The target is the CRISPR type III-B/RAMP module-associated protein Cmr5 from the PVC group: MQNLEQLRARNALDFIHNNAAITGPDGGNILSKLPTMIVADGLLATAAFAKAKGGDFEKTIDNIFTHLKALTITDGIQDLASKGALELQRASSEAIAYANYIKRFGKAKRKEG

The starting binder is a 126-residue nanobody: QVQLVESGGGLVQAGGSLRLSCAASGNISNIEAMGWYRQTPGSQRELVATIIADGGTLAGNTNYVDSVKGRFTISGDNAKNTVYLQMSSLKPEDTAVYYCNLYKWDSGDDEVYLYWGQGTQVTVSS

Predicted structure:
Amino acid sequence: MQNLEQLRARNALDFIHNNAAITGPDGGNILSKLPTMIVADGLLATAAFAKAKGGDFEKTIDNIFTHLKALTITDGIQDLASKGALELQRASSEAIAYANYIKRFGKAKRKEG
Amino acid sequence: QVQLVESGGGLVQAGGSLRLSCAASGNISNIEAMGWYRQTPGSQRELVATIIADGGTLAGNTNYVDSVKGRFTISGDNAKNTVYLQMSSLKPEDTAVYYCNLYKWDSGDDEVYLYWGQGTQVTVSS
Repeated sequence: MQNLEQLRARNALDFIHNNAAITGPDGGNILSKLPTMIVADGLLATAAFAKAKGGDFEKTIDNIFTHLKALTITDGIQDLASKGALELQRASSEAIAYANYIKRFGKAKRKEG
Repeated sequence: QVQLVESGGGLVQAGGSLRLSCAASGNISNIEAMGWYRQTPGSQRELVATIIADGGTLAGNTNYVDSVKGRFTISGDNAKNTVYLQMSSLKPEDTAVYYCNLYKWDSGDDEVYLYWGQGTQVTVSS
């Protein structure tokens, strides 16, 4: 069984290196905003905003949900919307932790050393 | 602060094998991940393989780009602070400069830092 921290790091690095635009000038704003948006507005509201916004916001939220699905926490936004408060809190906590991994690795890639 | 030195590149015929090495030195505590990337002129660096630290050792989860799966293997030797890329069944399209990188976490400022090596040329002739 994979260690949760290892899976966060692996998935974040894969995302950052496969989506170079995320680490460019505009992508830095998205990576810095997402964890705080999830804390402030909640995961479902943040996801709805990101899907509506499209582009790099959508790519990032889609990757977060891919990570949650791999952990069997939820099958997606629609699945999570039908769950209770405890399941939403679990998903939100992991999404915040994972989004912070994306943020930190993305920042490191932009700065290069 | 951190220095990465790649070695093991060279000229090899298609179907052949090479083993790349990347030795890390300097302030190399708290390694999060190391990896191999490759670049041809006029293109961006492409991820080849990564290895994630597990309890401070390079023995954790690995990932590969689809084009090298089954042919390339990334591994680490923590006693030597070295990561390897074993390359087998080489093809002309594997020709590139191969770069090693390293992500480390600094507990002092809670930030992740990225370091690159200078690269080693791999040329696969048909």

The site combines two helical stretches of the target, one bearing Q6, A9, R10, L13, D14 and H17, the other R104 and F105, with a lysine-rich C-terminal tail. The nanobody's CDR2 and framework meet the first stretch, while CDR3 reaches across to the second and the tail. Numbering is sequential along each chain, not by an antibody scheme, and edits always name binder residues. All structures and binding outcomes here are computed predictions, not measurements.

## Candidate 1: CDR3

In D110->W + L114->I + Y115->F, the aspartate starts out salt-bridged to target R104, the leucine lies along the target's tail, and the tyrosine has no stable partner. The candidate scores below the baseline, with no reliable pose. Losing the charge pair may contribute.

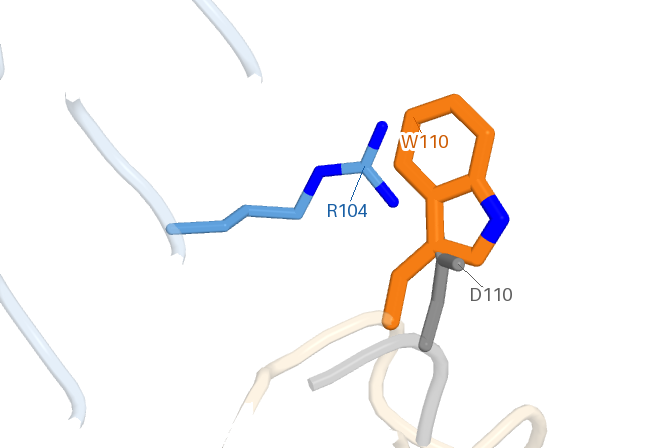
D110->W overlaid on the baseline pose near target R104, with the old side chain gray, the new one orange and target residues blue. In every panel, a dashed line is a polar contact in that particular model; the discussion ignores those that don't recur across predictions.

## Candidate 2: CDR2 and CDR3

A53->N + D54->T + Y113->I replaces an aspartate hydrogen-bonded to target Q6 and two residues that only graze target Q6 and A108. Binding is predicted to weaken. The model cannot place this binder with confidence, leaving the cause open.

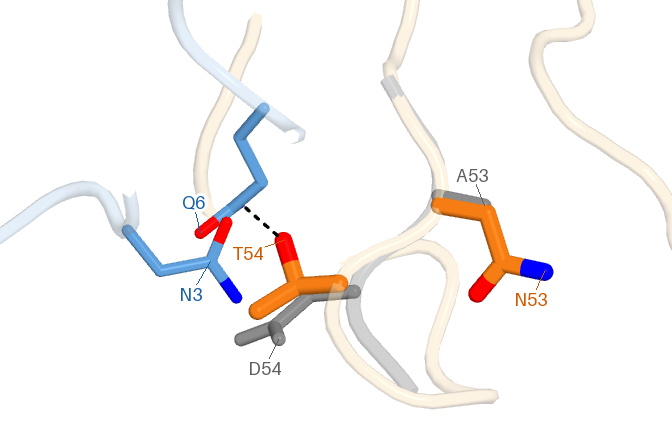
D54->T and A53->N beside target N3 and Q6.

## Candidate 3: Both helical stretches

I52->H + D54->L + Y103->F alters three contact residues. I52 rests against target Q6, A9 and R10, and D54 bonds to Q6. Y103 touches target L13, F105 and A108 and hydrogen-bonds to H17. The set underperforms in silico and has no dependable pose. Mismatched polarity is plausible, since it removes two hydrogen-bonding groups and makes a hydrophobic contact polar.

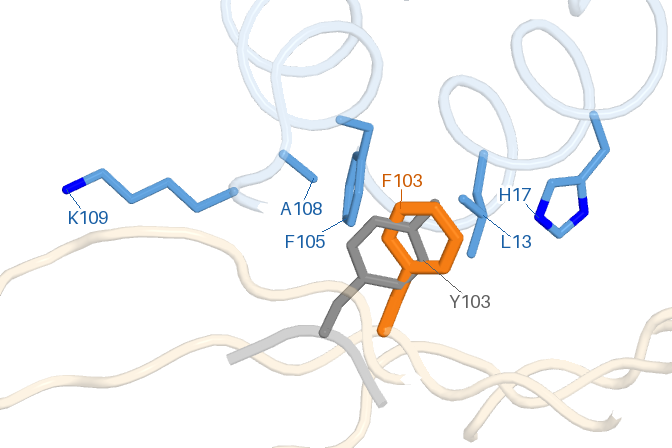
Y103->F among target L13, H17, F105 and A108.

## Candidate 4: CDR1

E32->V changes a glutamate lying against target F105. It is predicted to bind much more tightly and becomes the baseline. Valine keeps that contact, probably sparing the cost of burying a charge beside an aromatic ring. Elsewhere, binder T50 gains target R10 and L13, D54 shifts its hydrogen bond from target Q6 to N3, and N61 loses its bond to Q6.

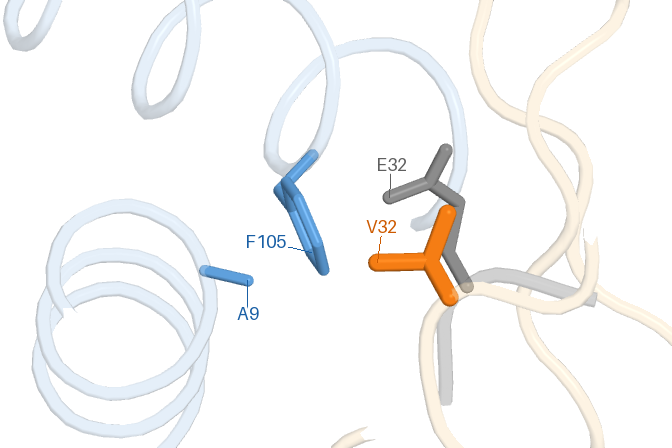
E32->V near target A9 and F105.

## Candidate 5: CDR2 and CDR3

I52->P + A53->V + Y113->F changes the isoleucine against target Q6, A9 and R10, plus two marginal contacts. It scores far below the baseline, and its placement is uncertain. Proline may distort CDR2, though its effect is not isolated.

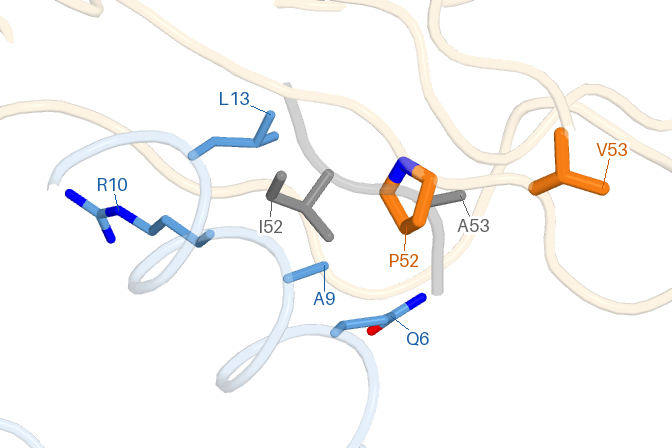
I52->P and A53->V facing target Q6, A9, R10 and L13.

## Candidate 6: CDR1 and CDR3

With V32->L + D110->G + Y113->W, the affected contacts are to target F105, R104 and, faintly, A108. The combination is predicted to be very damaging, and no trustworthy pose emerges. Glycine cannot form the R104 salt bridge, but either larger side chain could also crowd the interface.

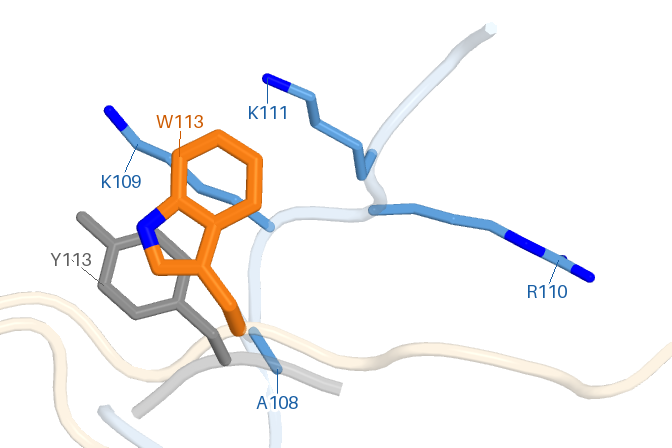
Y113->W alongside target A108 through K111.

## Candidate 7: CDR3

W105->Y + G108->A + V112->I edits a tryptophan against target R104, a glycine with no steady partner, and a valine touching target R104, F105 and A108. This candidate outperforms the baseline in silico, and all three edits carry forward. Tyrosine and isoleucine keep the same partners, perhaps fitting them more snugly, while the alanine makes no lasting contact. Binder E111 adds a salt bridge to target K111.

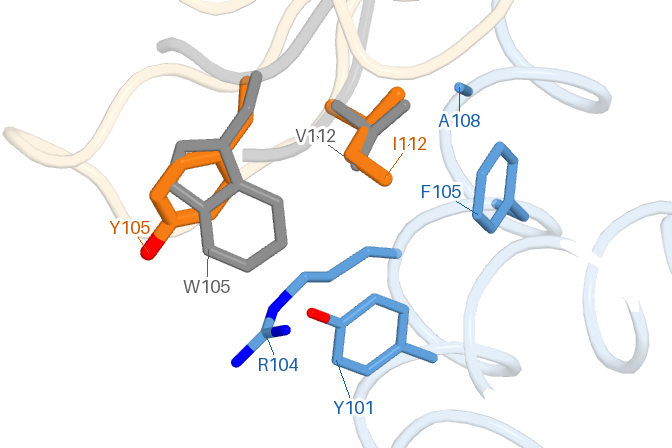
V112->I and W105->Y near target R104, F105 and A108.

## Candidate 8: All three CDRs

S29->R + T57->R + D106->N + D109->T changes four residues without steady target contacts. Binding is predicted to strengthen, making this the baseline. The new side chains also stay clear of the target, but binder E111 trades its salt bridge with target K107 for one with K109, and I112 gains a backbone hydrogen bond to K109. The benefit may come indirectly through loop shape, and no single edit can be credited.

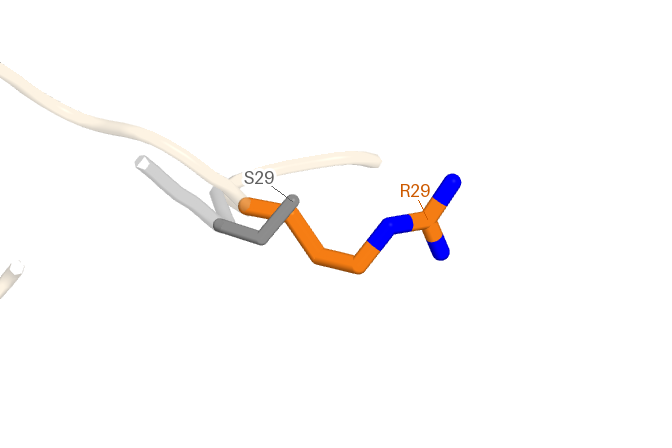
S29->R, with no target residue close enough to draw.

## Candidate 9: CDR2 and CDR3

T50->L + I52->D + Y103->W replaces the threonine bonded to target R10, the isoleucine beside it, and the tyrosine against target L13 and F105. The model predicts far weaker binding and settles on no convincing pose. A lost hydrogen bond, a buried charge and extra bulk are all possible causes.

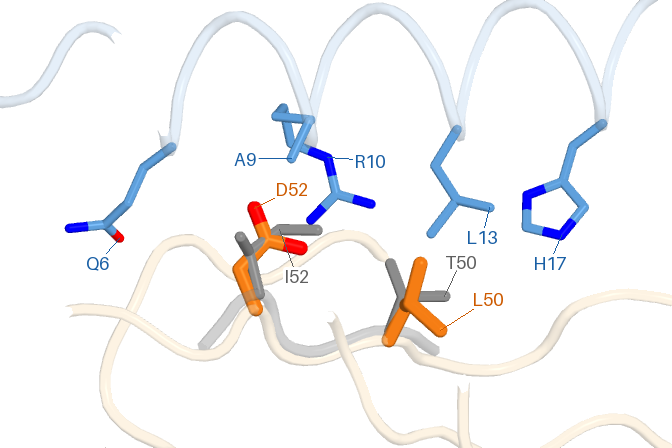
I52->D and T50->L overlaid on the baseline pose near target Q6, A9, R10 and L13.

## Candidate 10: Position 105

Y105->M replaces the ring lying against target R104. Predicted binding weakens sharply. Methionine hardly reaches the arginine, and binder N61 stops packing against target R10. Tyrosine's compact, flat face probably suits arginine better than a flexible chain does.

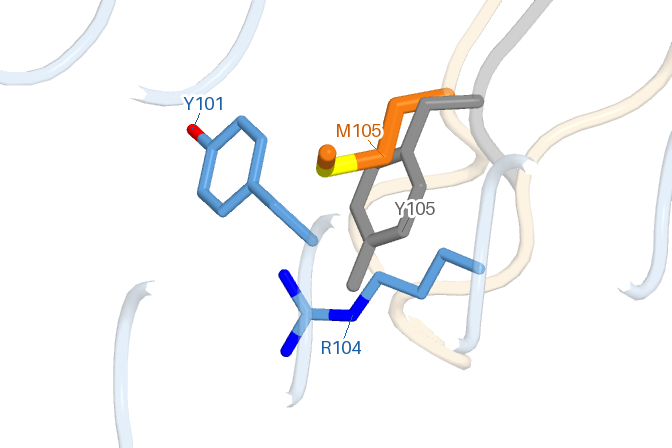
Y105->M beside target Y101 and R104.

## Candidate 11: CDR2 and CDR3

D54->T + Y103->H + D110->N involves the hydrogen bonds to target N3 and Q6, the packing against L13 and F105, and the salt bridge to R104. It underperforms badly in silico, without a credible pose. Removing two acids opposite a basic target may matter, as may the smaller, more polar ring.

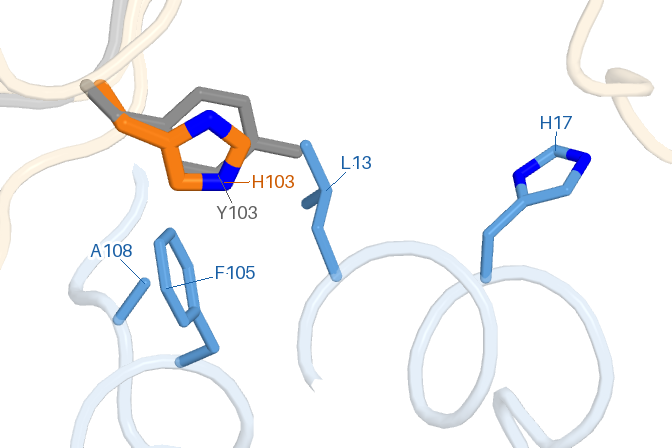
Y103->H among target L13, H17, F105 and A108.

## Candidate 12: Position 112

I112->V restores the original residue where isoleucine touches target R104, F105 and A108. The result scores below the baseline. Valine retains the backbone bond to target K109 but loses F105 here, suggesting that isoleucine's extra carbon fills this space more reliably.

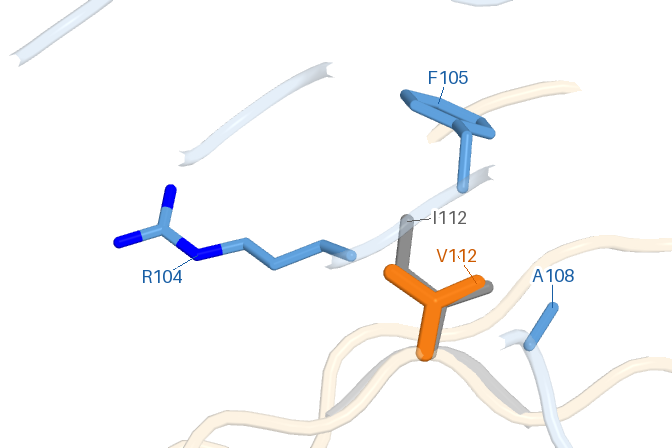
I112->V against target R104, F105 and A108.

## Candidate 13: Position 105

Y105->W puts tryptophan back in place of the tyrosine against target R104. It is predicted to bind much more weakly. Tryptophan touched R104 in earlier designs but now holds no steady contact, and binder E111 slips from target K109 back to K107. Aromaticity alone seems insufficient, as the edited loop apparently needs the smaller ring.

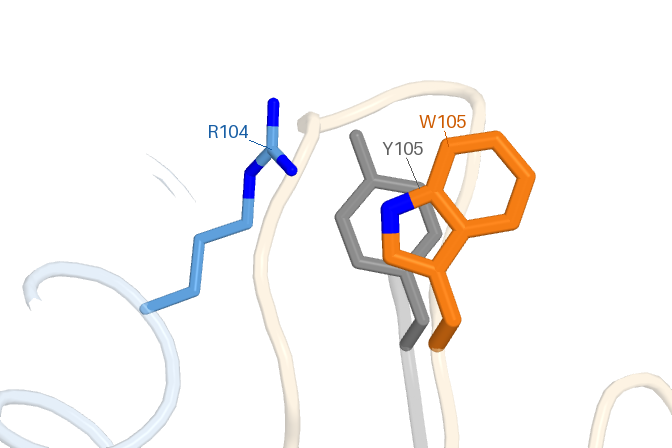
Y105->W next to target R104.

## Candidate 14: CDR2 and CDR3

In A53->H + L114->I + Y115->T, the alanine brushes target Q6, the leucine's backbone pairs with target K109 and K111, and the tyrosine covers target K111 through G113. The edits are predicted to weaken binding. Histidine and threonine find no stable partners, isoleucine instead touches target A108 and E112, and the backbone bonds from binder 112 and 114 disappear. The pairing with the tail seems to come apart.

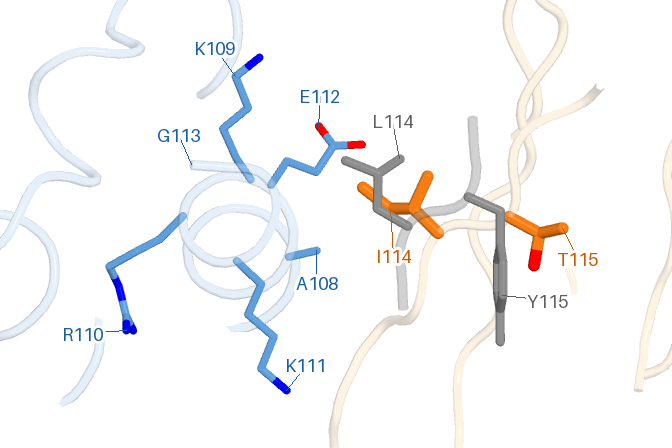
L114->I and Y115->T along target A108 through G113.

## Candidate 15: Position 52

I52->S shortens the side chain resting on target Q6, A9 and R10. This edit alone is predicted to be severely damaging, leaving the pose unresolved. Small, polar serine presumably cannot cover the alanine and the nonpolar stems of its neighbors.

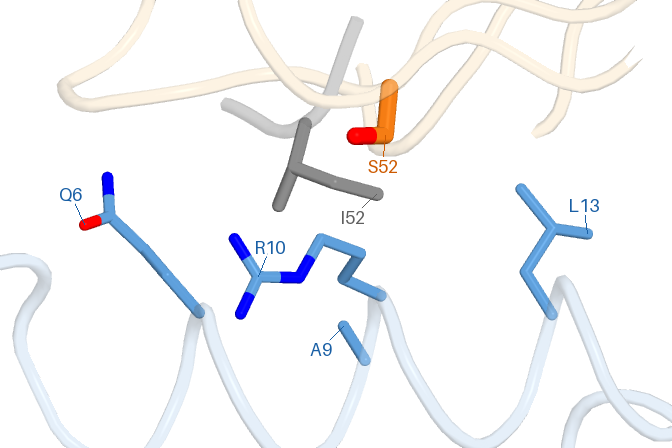
I52->S opposite target Q6, A9, R10 and L13.

## Candidate 16: CDR2 and CDR3

A53->Y + I112->V + L114->Q changes a slight contact with target Q6 and the two residues backbone-bonded to the target's tail. The candidate underperforms in silico. Tyrosine makes no lasting contact, but the backbone bonds survive, valine keeps target F105 this time, and glutamine adds target A108. These contacts do not explain the decline, though I112->V also scores lower alone.

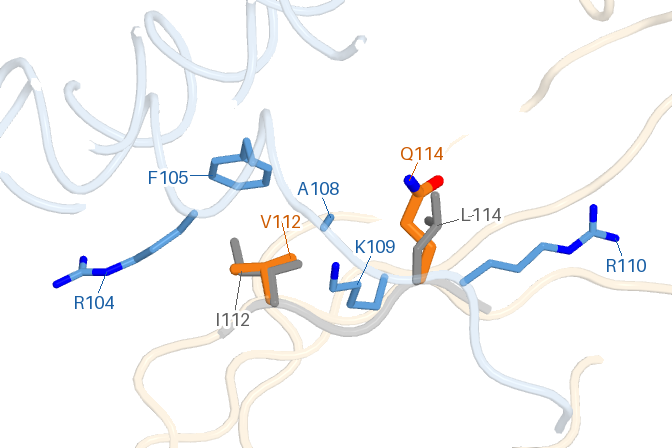
I112->V and L114->Q near target R104, F105, A108 and K109.

## Candidate 17: Position 52

I52->L moves the branch point of the side chain against target Q6, A9 and R10. The edit is predicted to be tolerated, scoring about level, and the baseline stays. Leucine keeps A9 and R10, while the hydrogen bond to target Q6 passes from binder D54 to the backbone of A53. Hydrophobic bulk appears to matter more than exact shape.

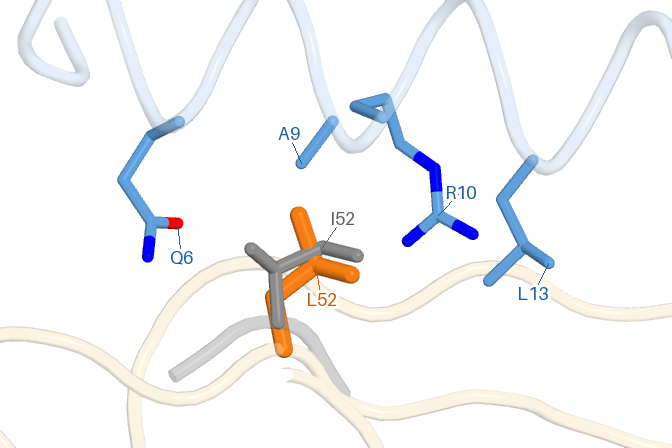
I52->L facing target Q6, A9, R10 and L13.

## Candidate 18: Position 114

L114->F enlarges the residue whose backbone pairs with target K109 and K111. Predicted binding falls steeply, and the binder cannot be placed reliably. The rigid ring may obstruct the close approach that this pairing needs.

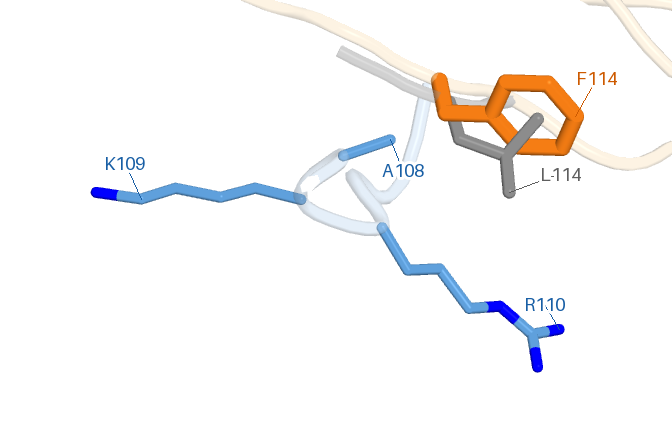
L114->F overlaid on the baseline pose near target A108, K109 and R110.

## What the target favors

The best design is candidate 8, which has a confidently modelled interface and scores far above the start. It carries S29->R + E32->V + T57->R + W105->Y + D106->N + G108->A + D109->T + V112->I.

Its sequence is: QVQLVESGGGLVQAGGSLRLSCAASGNIRNIVAMGWYRQTPGSQRELVATIIADGGRLAGNTNYVDSVKGRFTISGDNAKNTVYLQMSSLKPEDTAVYYCNLYKYNSATDEIYLYWGQGTQVTVSS

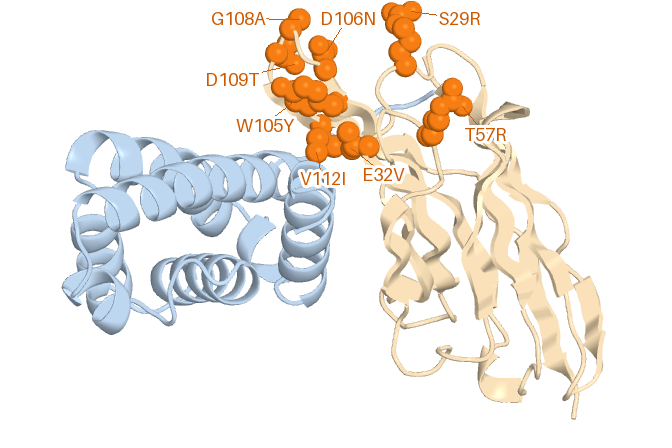
The final complex, with the target pale blue, the binder pale orange and side chains that differ from the start as orange spheres.

Single edits give the clearest guidance. The predictions favor valine over glutamate at binder 32 and isoleucine over valine at 112, both against target F105. They also favor isoleucine or leucine at 52 against target A9 and R10, and tyrosine at 105 against target R104.

Around these, the modelled interface uses binder Y103 against target L13 and F105, acidic D110 and E111 opposite target R104 and K109, and backbone pairing from binder 112 and 114 to the tail. Binder T50, D54, N63 and Y37 hydrogen-bond to target R10, N3 and Q6, D14, and H17, respectively. None of these side chains except 112 and 114 is tested alone, so keeping them is a more tentative recommendation.

The predictions argue against a small polar residue at binder 52, methionine or tryptophan at 105 in the final loop, and phenylalanine at 114. Overall, they favor closely sized hydrophobic contacts with the helices, acids facing the target's basic residues, and a CDR3 free to lie along its tail.